Interviewer: The target is the bacterial head decoration protein: MPVIIEGKRLNDILKWEESNYYSREKATIAAGQILTLAAVVGKQTANGKIYQIDFTASDGTENAYGFVIADYDAASGDIEGVVIVREAIVAKDSLVFPETATQPESDAALAQLKSAGIIEREEA

The starting nanobody, numbered sequentially, is: EVQLVESGGGLVQTGDSLRLSCAASGSNLDISGMAWFRQAPGKQRELVARVTRKGSTTYADFAKVRFTISRDTAKQTVYLQMSSLRPEDTAVYYCAVTAGHLSYWGQGTQVTVSS

Designer: All structures and outcomes here are computed predictions, not measurements.

Interviewer: Is S32L/T52H predicted to harm or help the complex?

Designer: To harm it greatly. The binder's S32, in CDR1, hydrogen-bonds to target D54 and T56, and its T52, in CDR2, rests against that same threonine. The variant has no reliable pose. Lost hydrogen bonds or added bulk could be responsible.

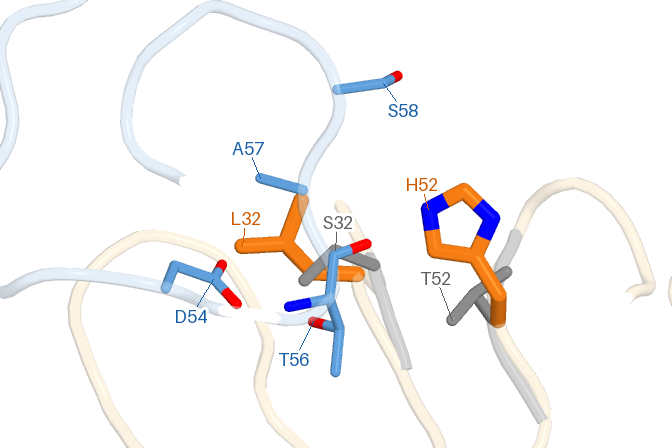
S32L/T52H laid onto the earlier pose, with old side chains gray, new ones orange and target D54, T56, A57 and S58 blue. Dashes in these pictures mark polar contacts in a single prediction; some don't hold up in repeat predictions, and the text doesn't count them.

Interviewer: How would you characterise the impact of G33E/T52A on the bound state?

Designer: It is predicted to be strongly destabilised, with no convincing placement. The binder's G33, in CDR1, only grazes target T56. Glutamate adds size and charge there, while alanine trims a side chain that packs on T56. Either might matter.

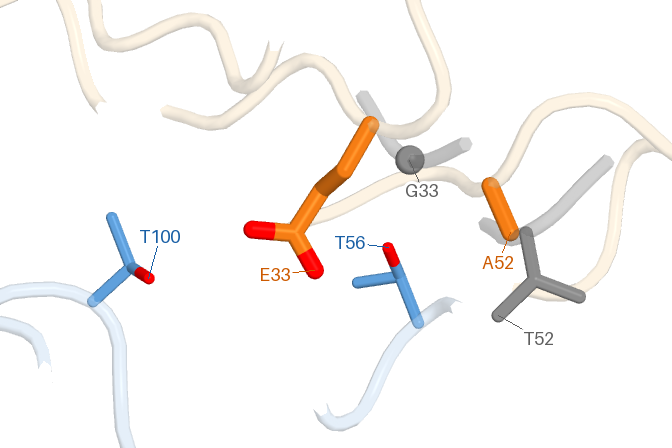
G33E/T52A with target T56 and T100.

Interviewer: Does A96Q bring stronger predicted binding than the running best?

Designer: Yes, and it becomes the running best. This CDR3 alanine hardly reaches target T100, whereas the longer glutamine packs against it. The binder's H101 also gains hydrogen bonds to target Q33 and D54. Those gains apparently outweigh losing the bond from binder S32 to target D54, and the packing of binder L47 and R50 on target T102 and T56.

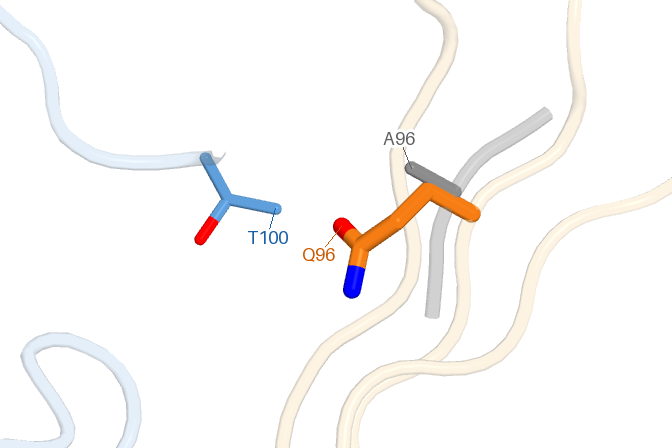
A96Q with target T100.

Interviewer: Weaker or stronger in the prediction: the binder with G33Y?

Designer: Much weaker, with no dependable pose. A large aromatic ring replaces the glycine beside target T56, and I infer that it is hard to accommodate there.

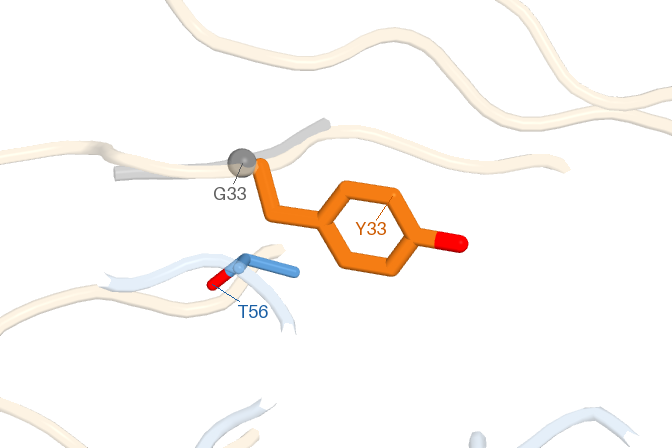
G33Y with target T56.

Interviewer: Is R50I/T52S expected to be harmful or helpful?

Designer: Very harmful. The binder's R50, in CDR2, forms a salt bridge with target E105 and a hydrogen bond to the backbone of target T100. Isoleucine can do neither, though it packs on target T56 and T100. The new serine packs on T56 and CDR1 gains contacts, but binder Q96 and W105 come off target T100. I suspect added packing cannot replace arginine's polar bonds, though the substitutions aren't separated.

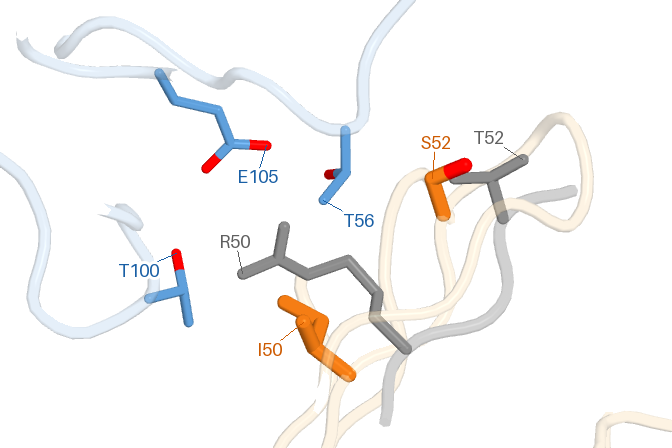
R50I/T52S with target T56, T100 and E105.

Interviewer: What does G100Y/L102Y do to the modelled bound state?

Designer: It destabilises it severely, leaving no credible pose. Both CDR3 residues brush target Q33, and the leucine also brushes target G32. Two large rings might crowd that loop or disturb the binder's H101 between them.

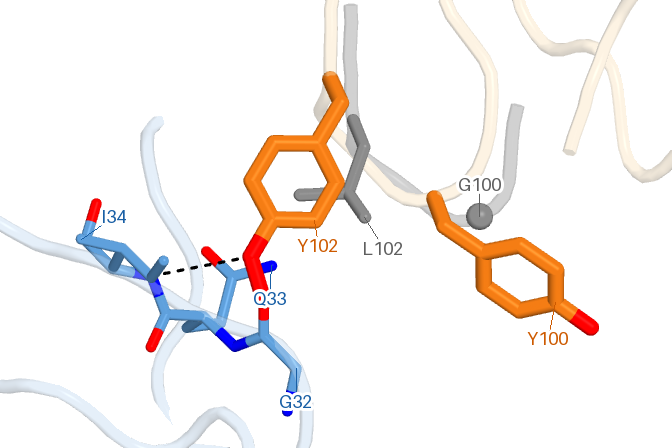
G100Y/L102Y with target G32, Q33 and I34.

Interviewer: Does T98I improve predicted binding over the running best?

Designer: No, it weakens. The binder's T98, in CDR3, lightly touches target D54 and T56, and isoleucine adds only a faint touch on target T100. Binder R50 gains packing on target T56 and binder H101 a hydrogen bond to target T61, so the contacts don't explain the decline. A greasier side chain may suit these polar neighbours poorly.

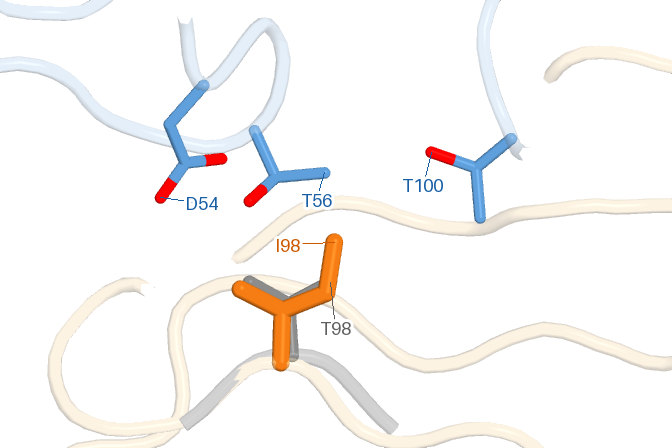
T98I with target D54, T56 and T100.

Interviewer: Weaker or stronger, as modelled: G33D/H101I?

Designer: Far weaker, without a trustworthy pose. The binder's H101 packs on target Y51, D54 and T61 and hydrogen-bonds to D54, D59 and, through a backbone bond, Q33. Isoleucine lacks the ring and its polar nitrogens. Aspartate also brings charge beside target T56, so the blame can't be assigned.

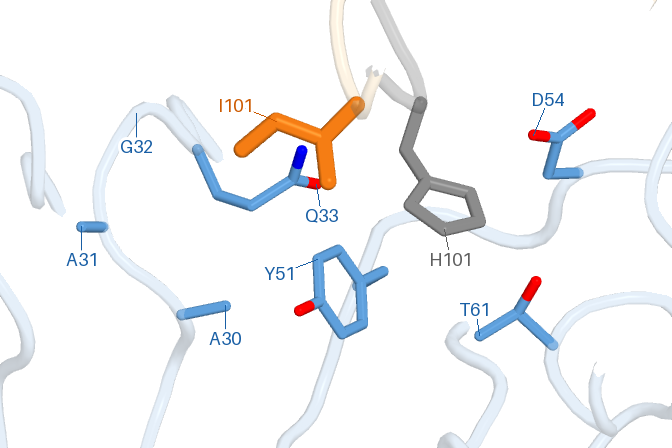
H101I laid onto the earlier pose, with target Q33, Y51, D54 and T61.

Interviewer: Does S32T/T98S harm or help the predicted complex?

Designer: It helps, and this variant is the new running best, keeping A96Q. Threonine at binder position 32 preserves the hydrogen bond and packing with target T56. Serine at 98 now packs on T56, which its predecessor scarcely touched. Small hydroxyl-bearing residues seem to fit here, though neither substitution can take sole credit.

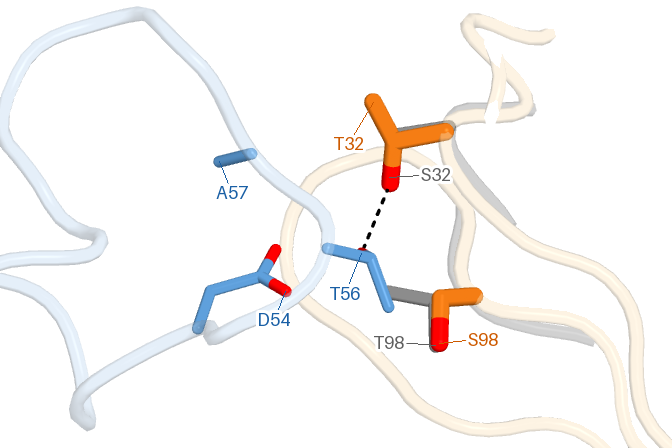
S32T/T98S with target D54, T56 and A57.

Interviewer: How would you characterise the bound state with G33L/S98V?

Designer: Destabilised, in the prediction. Leucine packs on target T56 and T100, but valine gives up serine's packing on T56 and just skims target D54. Binder F37, R50 and T58 gain contacts, while binder T32 loses its packing on T56, and binder Q96 and W105 lose theirs on target T100. So a larger residue can fit at 33, but perhaps by displacing useful contacts.

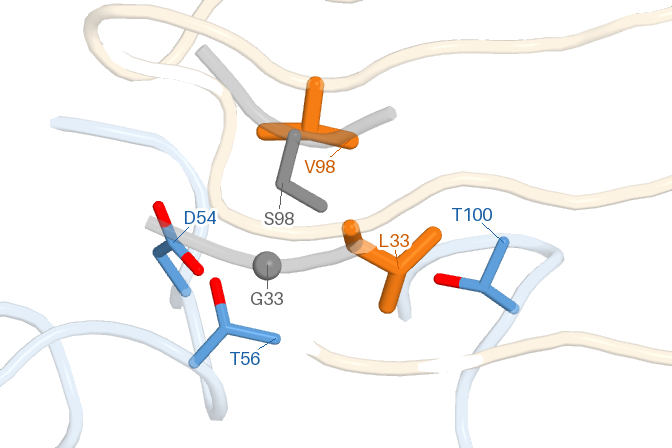
G33L/S98V with target D54, T56 and T100.

Interviewer: Is H101W expected to bind more strongly than the running best?

Designer: No, far more weakly, and no pose is convincing. In the running best, the histidine nestles against target Y51, D54 and T61, with hydrogen bonds to Q33, D59 and T61. Tryptophan is aromatic too, but is larger and has only one ring nitrogen. The site probably depends on histidine's size and bonding geometry.

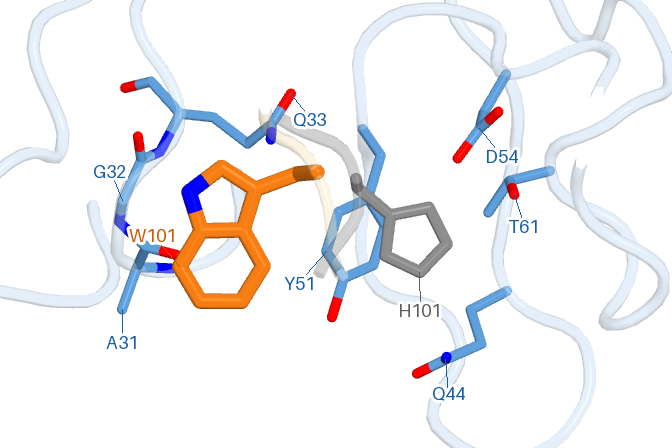
H101W laid onto the earlier pose, with target Q33, Y51, D54 and T61.

Interviewer: Weaker or stronger by prediction: the binder with Q96Y?

Designer: Much weaker. Tyrosine packs on target T100 as glutamine does. Binder S98 loses its packing on target T56, yet it and binder T32 gain hydrogen bonds to target D54, and T32 packs on target A57. These contacts don't account for so large a drop.

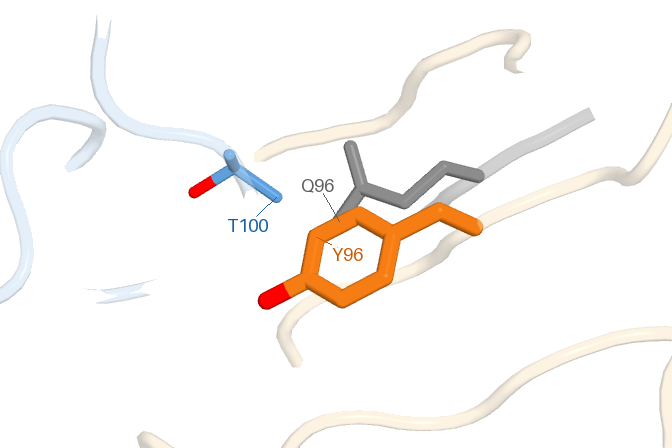
Q96Y with target T100.

Interviewer: Is T58D/S103E harmful or helpful in the model?

Designer: Very harmful. In CDR3, glutamate packs on and hydrogen-bonds to target T100, which the serine only brushes. But in CDR2, a threonine glancing off target T102 becomes an aspartate close to target E105. Repulsion between those acids is a plausible cause, though the pair doesn't isolate it.

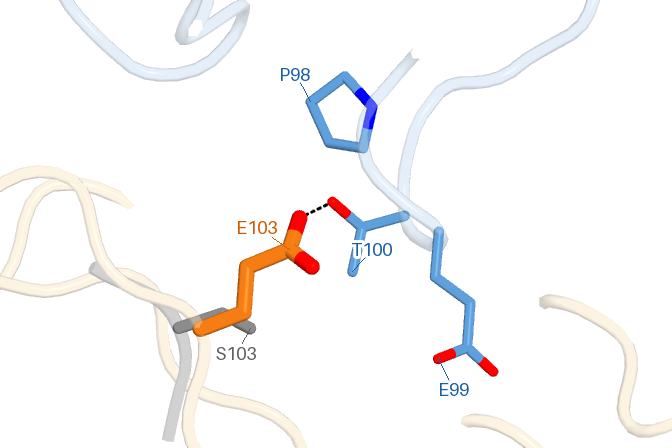
S103E with target P98, E99 and T100.

Interviewer: What impact does L102H have on the computed bound state?

Designer: It destabilises it. The binder's leucine lies loosely beside target G32 and Q33, while histidine packs on G32. That closer contact brings no benefit, and the contacts don't show why.

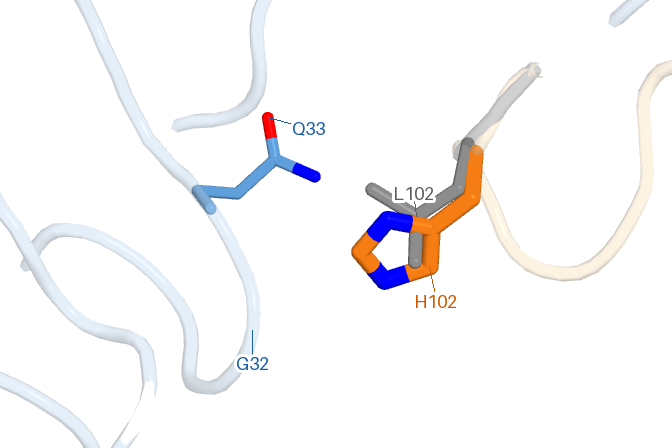
L102H with target G32 and Q33.

Interviewer: Does T32Y/T52L give stronger predicted binding than the running best?

Designer: No, binding weakens sharply and there is no reliable pose. The binder's T32 hydrogen-bonds to and packs on target T56, and its T52 sits at the edge of that residue. As with S32L/T52H, enlarging both may crowd this target loop.

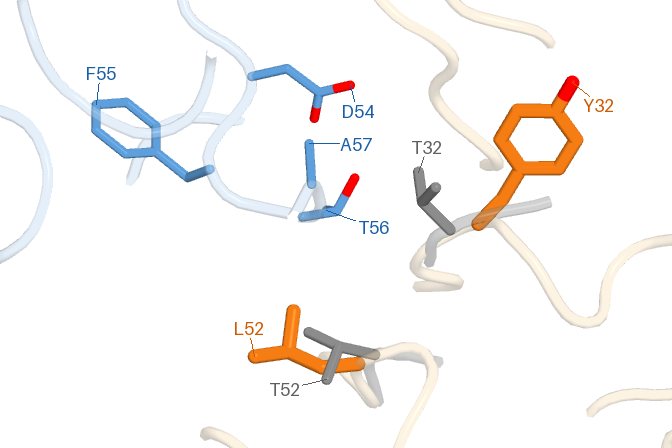
T32Y/T52L laid onto the earlier pose, with target D54, F55, T56 and A57.

Interviewer: Weaker or stronger, as computed: L102I?

Designer: Neither; it is about level, and the running best stays. Isoleucine grazes target G32 and Q33 just as leucine does. Similar size and hydrophobicity probably make them interchangeable here.

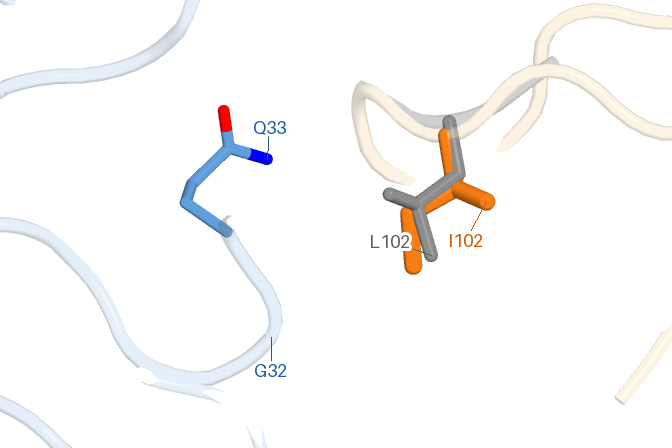
L102I with target G32 and Q33.

Interviewer: Is R50Y predicted to harm or help?

Designer: To harm greatly, with no credible placement left. The arginine it replaces bonds to target E105 and the backbone of target T100. Tyrosine can donate a hydrogen bond but has no positive charge. Together with R50I/T52S, this suggests the salt bridge matters.

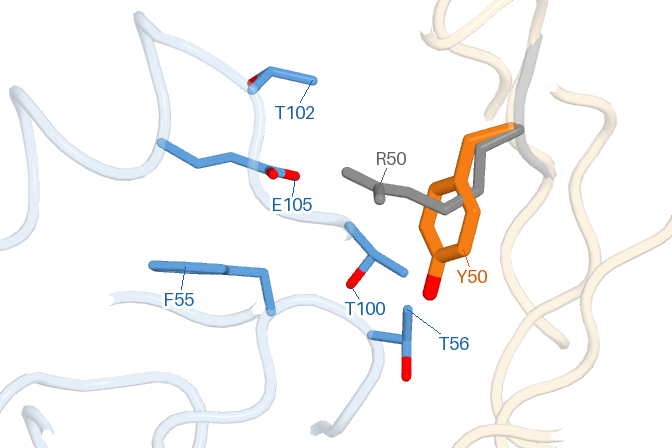
R50Y laid onto the earlier pose, with target T56, T100 and E105.

Interviewer: How would you characterise the effect of G33I on the bound state?

Designer: It is heavily destabilised in the prediction, without a dependable pose. Where glycine just touches target T56, isoleucine adds bulk that branches next to the backbone. That may be harder to fit than leucine, which keeps a pose, albeit alongside S98V.

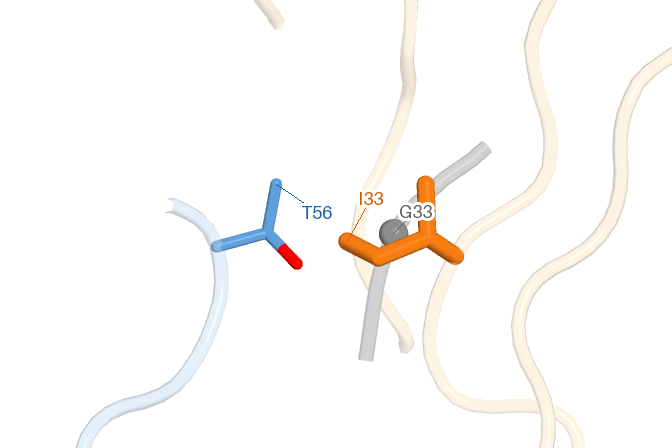
G33I with target T56.

Interviewer: Which design is best overall?

Designer: The one carrying S32T/A96Q/T98S. It is predicted to be far better than the start, although confidence in its interface is only moderate. Its sequence is: EVQLVESGGGLVQTGDSLRLSCAASGSNLDITGMAWFRQAPGKQRELVARVTRKGSTTYADFAKVRFTISRDTAKQTVYLQMSSLRPEDTAVYYCQVSAGHLSYWGQGTQVTVSS

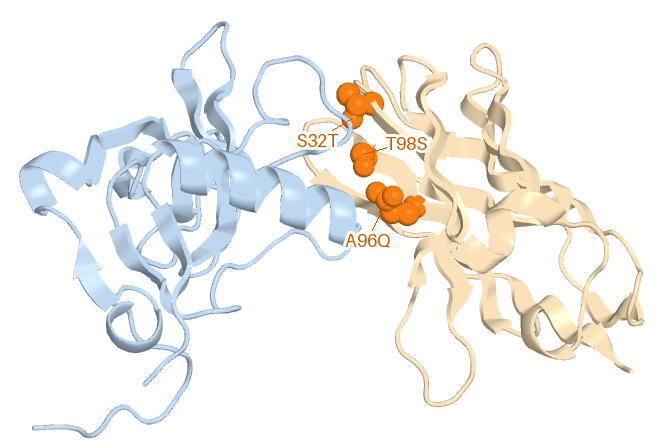
The final complex, target pale blue and binder pale orange, with S32T, A96Q and T98S as orange spheres.

Interviewer: What does this target want from a binder?

Designer: The predictions favour a close, polar fit to its loops. Histidine at binder position 101 packs on target Y51, D54 and T61 and bonds to Q33, D59 and T61. Arginine at binder 50 pairs with target E105 and the backbone of T100. Around target T56, they favour small binder residues: threonine at 32, glycine at 33 and serine at 98, with threonine retained at 52.

Target T100 is covered by glutamine at binder 96, which does better than alanine or tyrosine, and by the framework's F37 and W105. That tryptophan also packs on target E99, which forms a salt bridge with binder R45, though these framework positions are untested. Binder position 102 accepts leucine or isoleucine.

The predictions disfavour replacing binder R50 or H101, adding bulk around target T56 and, less certainly, putting large rings on both sides of H101 or an acid near target E105. Extra contacts alone are a poor guide, since several variants gain them and are still predicted to bind more weakly.